Designing a minibinder for a bacterial sensory transduction regulator

The target is a bacterial sensory transduction regulator, or possibly one domain of it.

Target sequence: MDKNEVLEKLEVLGFDIEEVPDFGYIFKFEGLTLLYMPDDDEDFLRFAAPNVFDVTDENRAFVLEVVNETNLTIKYSKVCAYGEQVWVFYEYRMFGGELEDIIEHSLYLLRATVALFHRKVEGSDIEVNENYDEKGEES

Starting binder sequence: GNVKVIYYGKKEKMPEEAKKVVEKAKNDPNVKQVEVYRLQLPQKNPSEYLTLWYVKIYYKDGTTESYYFYEKQ

Co-folded model of the target and the binder:
Amino acid sequence: MDKNEVLEKLEVLGFDIEEVPDFGYIFKFEGLTLLYMPDDDEDFLRFAAPNVFDVTDENRAFVLEVVNETNLTIKYSKVCAYGEQVWVFYEYRMFGGELEDIIEHSLYLLRATVALFHRKVEGSDIEVNENYDEKGEES
Amino acid sequence: GNVKVIYYGKKEKMPEEAKKVVEKAKNDPNVKQVEVYRLQLPQKNPSEYLTLWYVKIYYKDGTTESYYFYEKQ
Repeated sequence: MDKNEVLEKLEVLGFDIEEVPDFGYIFKFEGLTLLYMPDDDEDFLRFAAPNVFDVTDENRAFVLEVVNETNLTIKYSKVCAYGEQVWVFYEYRMFGGELEDIIEHSLYLLRATVALFHRKVEGSDIEVNENYDEKGEES
Repeated sequence: GNVKVIYYGKKEKMPEEAKKVVEKAKNDPNVKQVEVYRLQLPQKNPSEYLTLWYVKIYYKDGTTESYYFYEKQ
């Protein structure tokens, strides 16, 4: 599958695509910042939601438990504690079907997976402060 | 002056060149919002990553500008 075909379909779907030099492509989907990451294996479609939660030495064990629980619940997507961050990947081997449909499916499943992970973090028996997400605001 | 700046990642680790872009944007009257991402981009070896700082500036006229700063390993 040609990356230019994927990029064309993303543009047809209305996304404003930016190239991340020497890596892939970044865009916004329903409030999320997402990556399209072309795979060396041309048969794979690969998207990610980067850095959806900060990992620290203090919260690592808790985060790994939530990662494992989320992965036990979902299909297609995978949640990873990667470096100091939680990432969600959607990787799909194309067998047929329409590229546009698979892209839309991947984006909605990716968003659903991020939402599920966040819900599990907030719903744990450990007290979760809303300020523990990776996002900080300054004004 | 009331530019909204949103940080995704460890703000205190931001490199000087990214800080300069953010500070300039905060003082620009045409800027409405800045998003700053610290991204640990996956590499072929899954235990390795390359850190990217992505700064996106949203102007009041609806246009945007983006900056990319890779950390050296």

Every structure and binding outcome here comes from computation, and none has been measured in an experiment.

1. What does K10Q + K11I + L39Y + E48P do to the starting binder, our first parent sequence? Loop residues K10 and K11 form salt bridges with target E84 and E138. Strand residue L39 rests on target P50, and the backbone of E48 hydrogen-bonds to target Y82. The variant is predicted to bind more weakly. Y39 reaches target F23, P50, N51 and W87, but the salt bridges and the backbone bond disappear, and binder P42 loses some aromatic packing. Together, those losses may outweigh the added surface.

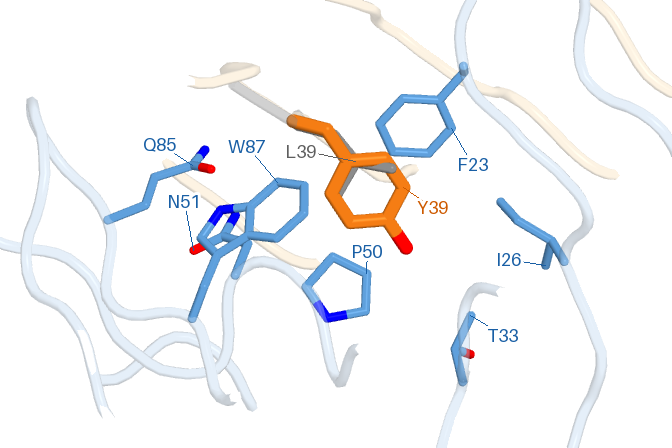
L39Y, with the old side chain in gray, the new one in orange, and target residues including F23, P50, N51 and W87 in blue. Only one of the repeated predictions is pictured each time, with dashes for its possible hydrogen bonds; the text counts only contacts that most of the models share.

2. How does Q40Y + P42F + L52V + Y54N fare? On the binder's second strand, Q40 hydrogen-bonds to target E84 and Q85, and P42 nestles among target F23, M37, Y82, W87 and F89. On the third, L52 grazes target V20, while Y54 bonds to target E18 and lies against I26. Predicted affinity falls sharply, and no reliable binding arrangement emerges. Enlarging the first pair while shrinking the second may spoil the fit.

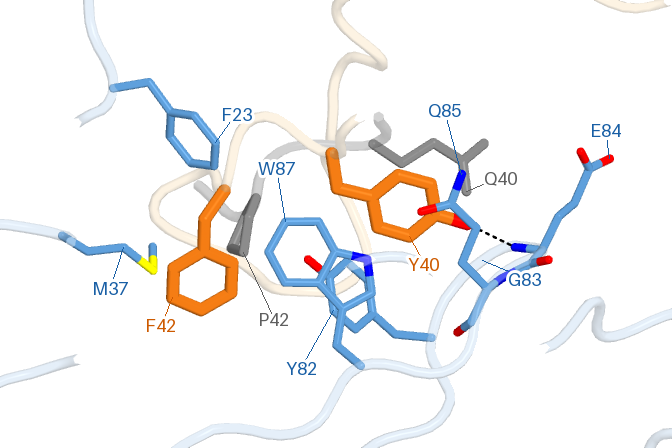
Q40Y and P42F beside target F23, Y82, E84, Q85 and W87.

3. What happens with S66D + Y70H on the fourth strand? S66 hydrogen-bonds to target E18, and Y70 to the backbone of target P21. The pair is predicted to impair binding severely, leaving the binder's placement uncertain. Aspartate would put a negative charge beside the target's glutamate, and histidine has less reach than tyrosine, so either could contribute.

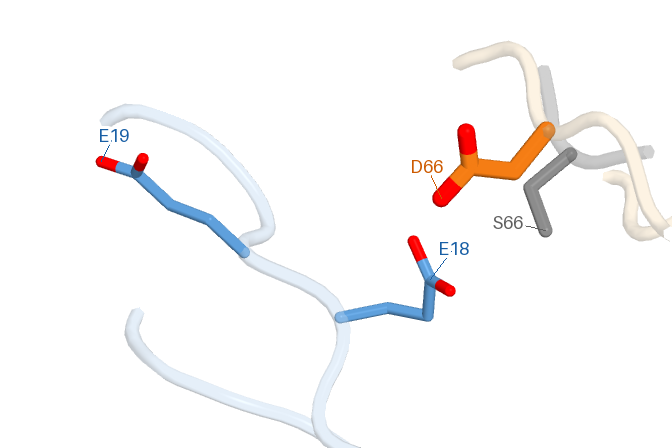
S66D near target E18 and E19.

4. What about Y7T + Y54R + Y58V + S66H? Y7 only brushes target E134 and E138, as Y58 does target K28, while Y54 and S66 both hydrogen-bond to target E18. This variant scores far below the parent sequence and yields no trustworthy model of the complex. Arginine might seem a natural partner for glutamate, but replacing both hydroxyl groups may disrupt a precise arrangement around target E18.

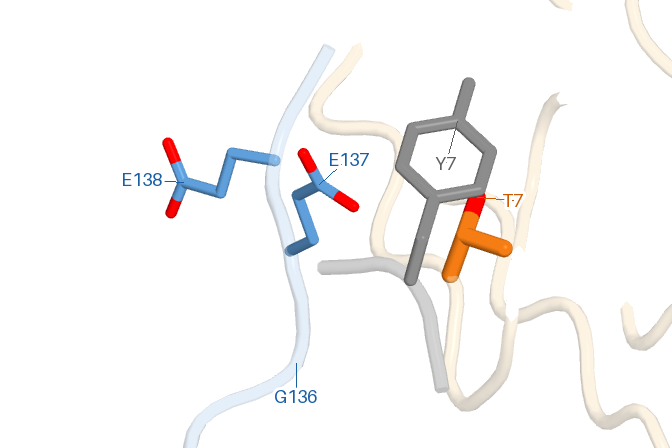
Y7T near target G136, E137 and E138.

5. How does the binder respond to E35D + Y58R? E35, on the second strand, forms a salt bridge with target K28, which Y58 touches lightly. Predicted affinity drops steeply, and the modelled placement is too uncertain to read contacts from. Aspartate keeps the charge but may be too short, and arginine could repel the target's lysine.

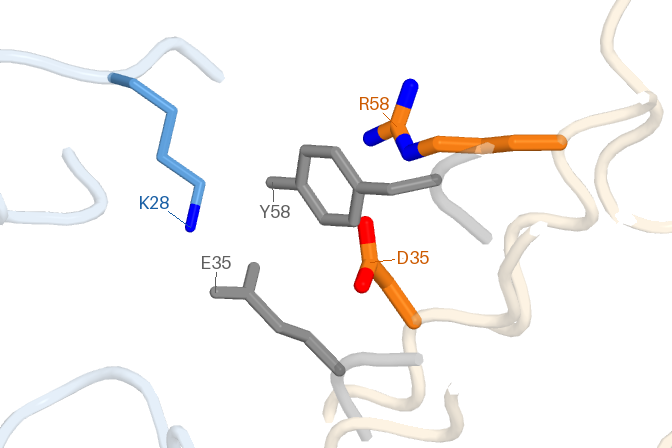
E35D and Y58R beside target K28.

6. What comes of Y7H + K13M + E35Q + Y49H? Y7 skims the target's tail, K13 and E35 pair with target E84 and K28, and Y49 lies against target Y82 and G83. The variant is predicted to bind much more weakly. Both salt bridges vanish, and H49 keeps only target Y82. Binder K4, V5 and H7 gain contacts with target E137 to S139, but these apparently cannot make up for the losses.

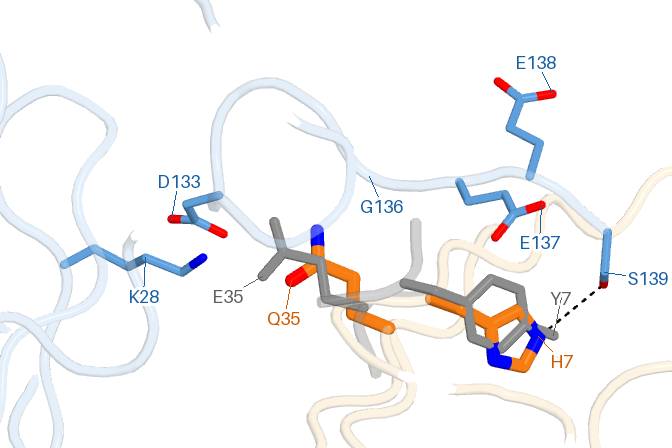
Y7H and E35Q with target K28, D133 and tail residues G136 to S139.

7. Where does Q40P + E48D lead? Q40 sits against target G83 to Q85, bonding through its backbone to Q85, and the backbone of E48 bonds to target Y82. Predicted affinity falls a long way. P40 packs against target Q85 and W87 and bonds to Y82, but the original hydrogen bonds go, as does the one from binder R38 to target N51. D48 makes no lasting contact. Proline lacks a backbone NH and suits strands poorly, so it may distort this stretch.

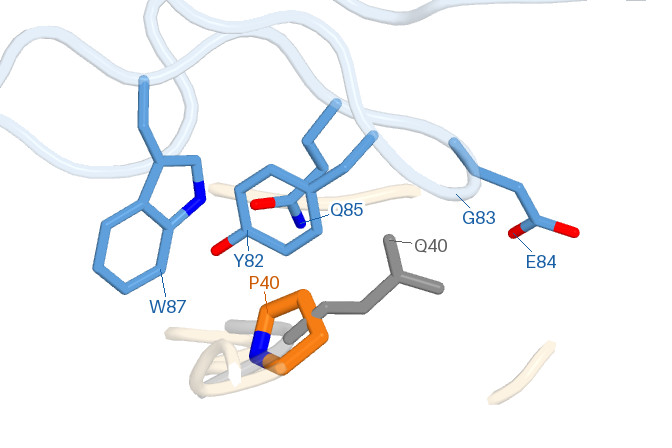
Q40P with target Y82, E84, Q85 and W87.

8. What is the effect of Y54G + Y58W on the third strand? Y54 engages target E18 and I26, while Y58 sits at the fringe of target K28. The mutations are predicted to impair binding. Neither new residue holds a contact. Binder Y37 now leans on target I26 but gives up its hydrogen bonds to target K28 and T33, and binder K10 loses its salt bridge. Removing the ring at position 54 may unsettle its neighbors.

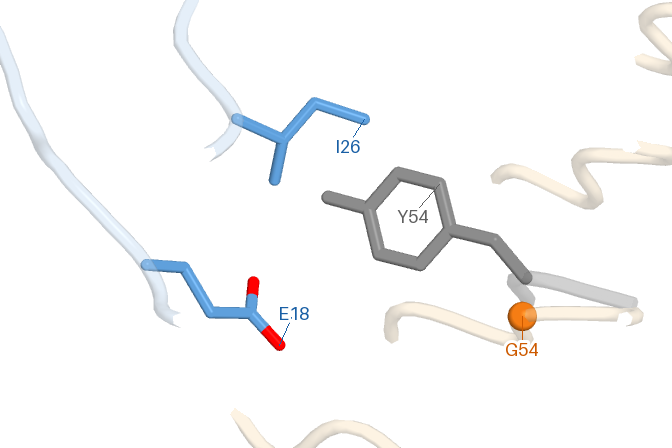
Y54G beside target E18 and I26.

9. How does K10R + P42M + E48K + Y68F compare? K10 pairs with target E84, P42 sits in the aromatic patch around target Y82, and E48 bonds to that tyrosine. Y68 hydrogen-bonds to target E18 and E19 and covers V20 and P21. Predicted affinity rises, and this variant becomes the parent sequence. The binder shifts: R10 rests on target D54, M42 packs against target Y82 and bonds to it through the backbone, and K48 has no steady partner. F68 keeps the nonpolar packing, while binder L39 and L50 reach target F23 and D22. Added positive charge may suit this acidic target, but no single mutation can be credited.

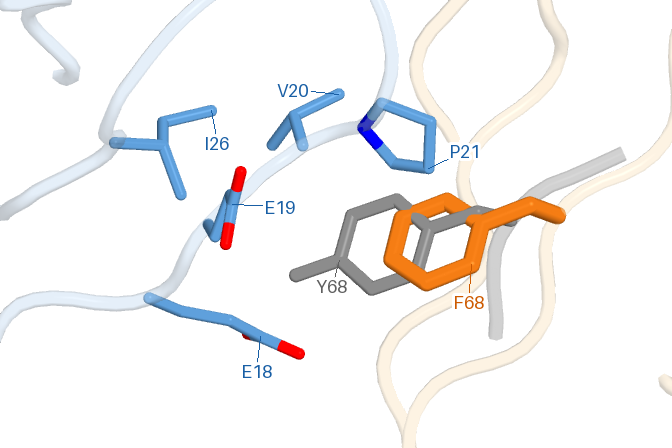
Y68F with target E18, E19, V20 and P21.

10. What follows from K20Q + Y49W? Binder K20 lies in the helix with no regular target contact, while Y49 touches target G83 and bonds to its backbone. The pair is predicted to improve binding, and both mutations join the parent sequence. W49 trades the hydrogen bond for packing across target Y82 and G83, and binder L41 gains target D22. The broader ring is a plausible cause, though Q20, still without a contact, could act indirectly.

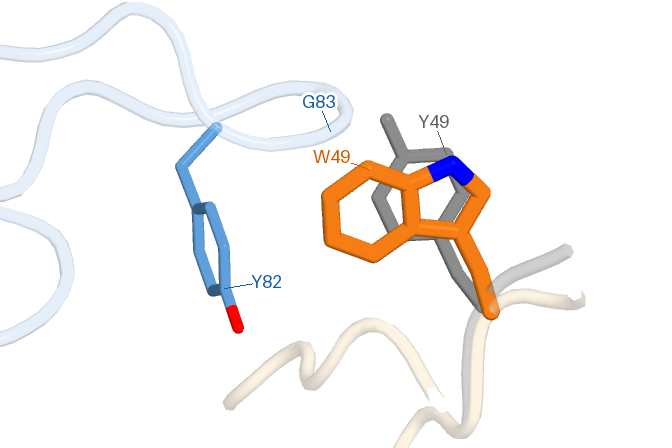
Y49W against target Y82 and G83.

11. What does V5T + K11E change? Neither V5, on the first strand, nor K11, in the following loop, touches the target consistently in the parent sequence. Predicted affinity stays about the same, and the mutations are not kept. The replacements make no steady contacts either, which probably explains why even a charge reversal is tolerated.

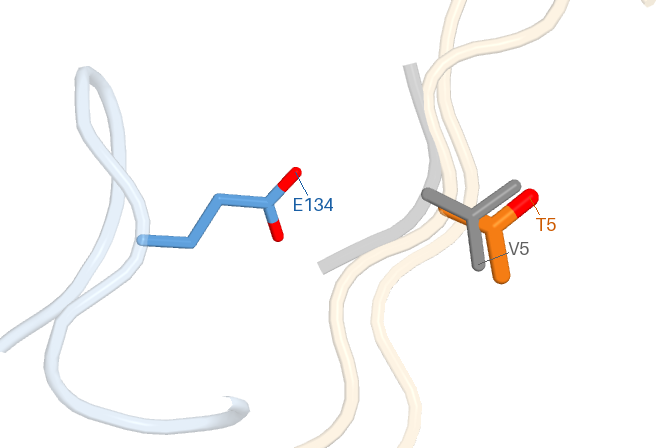
V5T near target E134.

12. And K4Q + Y37L? K4 has no stable partner, while Y37 packs against and hydrogen-bonds to target T33. The variant scores about level with the parent sequence, which stays in place. Q4 remains unengaged, and L37 only grazes target I26, T33, P50 and N51. The tyrosine's hydrogen bond therefore seems dispensable here.

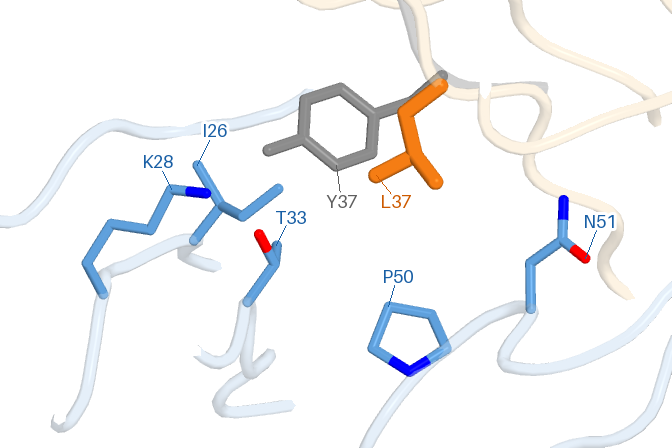
Y37L among target I26, K28, T33, P50 and N51.

13. What happens when R10K + Q20K + W49Y + L50D restores three starting residues and adds an aspartate? R10 rests on target D54, Q20 has no contact, W49 covers target Y82 and G83, and L50 lies against target D22. Predicted affinity falls heavily. K10 regains its salt bridge to target E84 and Y49 its bond to target G83, but D50 loses touch with target D22. Repulsion between those aspartates is plausible, although the reversions may also cost something.

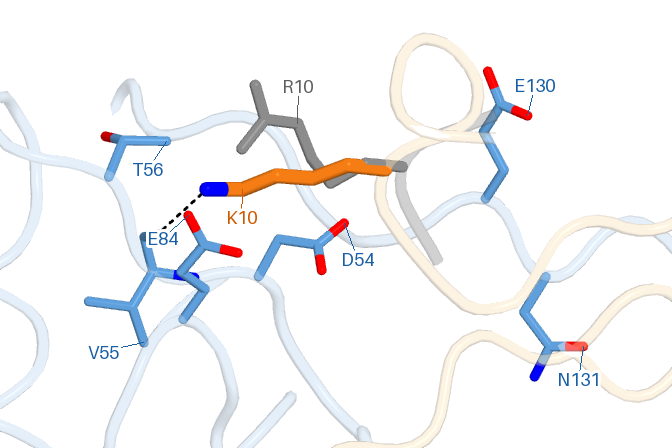
R10K with target D54, V55, T56 and E84.

14. How does Y8M + G9D + L50F + Y54F turn out? Y8 bonds through its backbone to target N51, and G9 brushes target N51 and D54. L50 meets target D22, and Y54 engages target E18 and I26. Binding is predicted to be much weaker. M8 keeps its bond, and D9 bonds to target N51 and Q85, but brings its charge close to target D54. Binder R38 and Q40 lose backbone bonds to those same residues, N51 and Q85, suggesting that D9 competes for them. F50 scarcely reaches target F23, and F54 still packs but cannot hydrogen-bond to target E18.

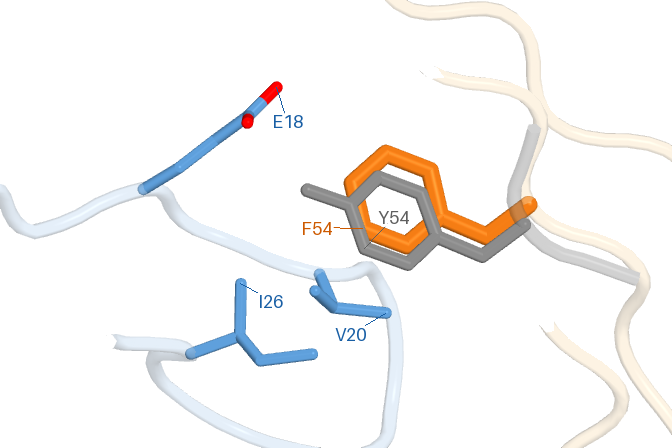
Y54F with target E18, V20 and I26.

15. What results from L52F + S66D? L52 packs against target F23, and S66 hydrogen-bonds to target E18. The variant scores far below the parent sequence. F52 touches target D22 and F23, but binder L50 loses its packing, K13 its salt bridge and Q40 its backbone bond. D66 sits close to the like-charged target E18, supporting the repulsion suspected in variant 3, though the bulkier F52 may share the blame.

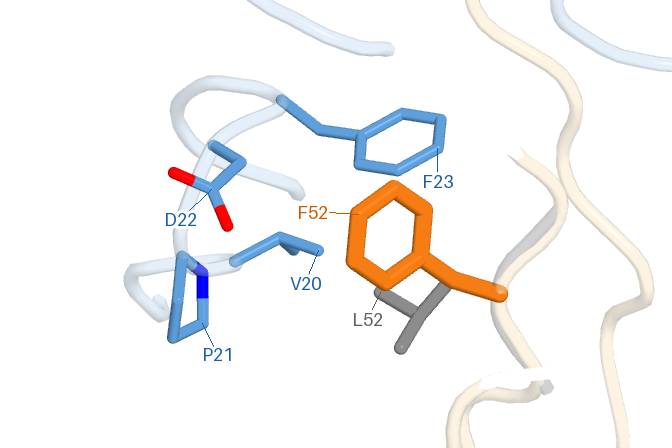
L52F beside target V20, P21, D22 and F23.

16. What about I6F + Y7R + K26Q + E35N? Binder I6, Y7 and K26 have no steady contacts in the parent sequence, while E35 pairs with target K28. The combination is predicted to impair binding. F6 packs against target K135, R7 forms a salt bridge with target E137, and Q26 grazes target S139, but N35 hardly meets target K28. As in variant 6, contacts with the tail seem a poor exchange for the glutamate's salt bridge.

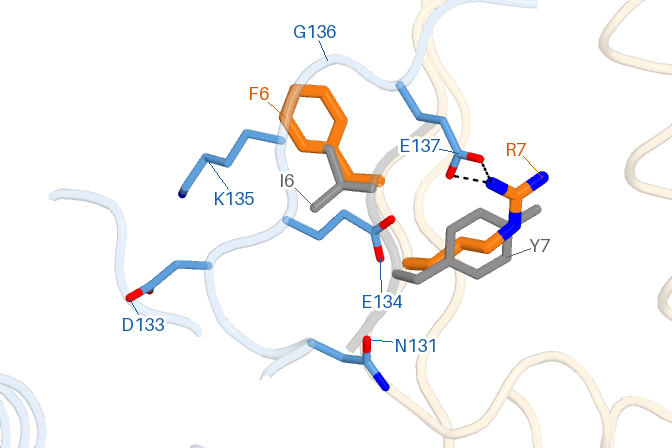
Y7R and I6F near target E134, K135 and E137.

17. What does G1N + I6R + K11A + W49M do? Of these, only W49 has steady contacts, with target Y82 and G83. Predicted affinity falls, so the parent sequence is retained. N1, R6 and A11 stay unengaged, and M49 touches only target G83. Binder M42 also loses its packing against target Y82, and L41 against target D22, hinting that the tryptophan supports its neighbors.

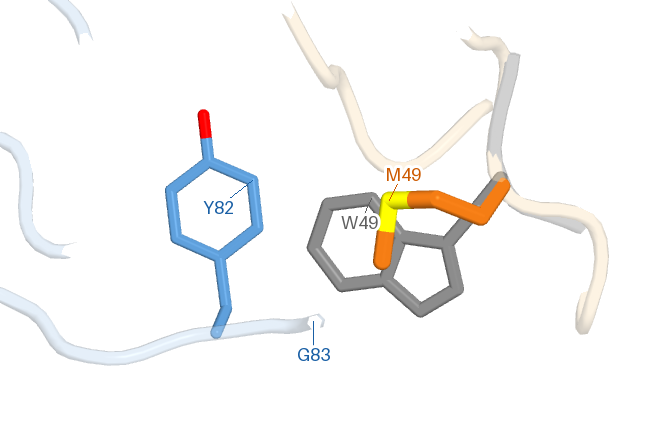
W49M beside target Y82 and G83.

The best design overall is variant 10, which carries K10R + K20Q + P42M + E48K + Y49W + Y68F. It scores far above the starting binder, and its interface is predicted with confidence.

Final binder sequence: GNVKVIYYGRKEKMPEEAKQVVEKAKNDPNVKQVEVYRLQLMQKNPSKWLTLWYVKIYYKDGTTESYFFYEKQ

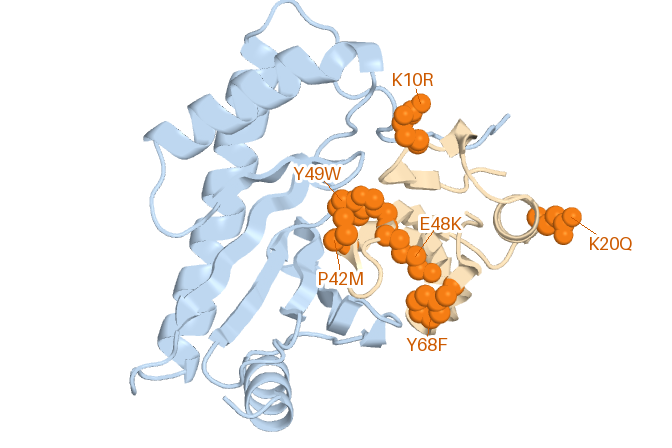
The final complex, with the target in pale blue, the binder in pale orange, and side chains that differ from the start as orange spheres.

What does this target want from a binder? Since mutations always come in groups, preferences at single positions are inferences. The predictions favor an undistorted second strand, with binder R38 and Q40 making backbone bonds to target N51 and Q85, and M42 to target Y82. They also favor nonpolar packing: tryptophan at binder position 49 over target Y82 and G83, leucines at 39, 41, 50 and 52 around target D22 and F23, and phenylalanine at 68 over target V20 and P21.

Around that packing, the predictions favor complementary polar groups. Binder Y54 and S66 offer hydroxyls to target E18, and K56 adds a positive charge. Binder K13 and R38 pair with target E84, Y70 bonds to target D22, and a full-length glutamate at 35 reaches target K28. Binder positions 4, 5, 11 and 37 appear more forgiving.

The predictions argue against proline at binder position 40, against acids at 9, 50 or 66, where they sit near the target's own acids, and against giving up central contacts to reach the target's tail.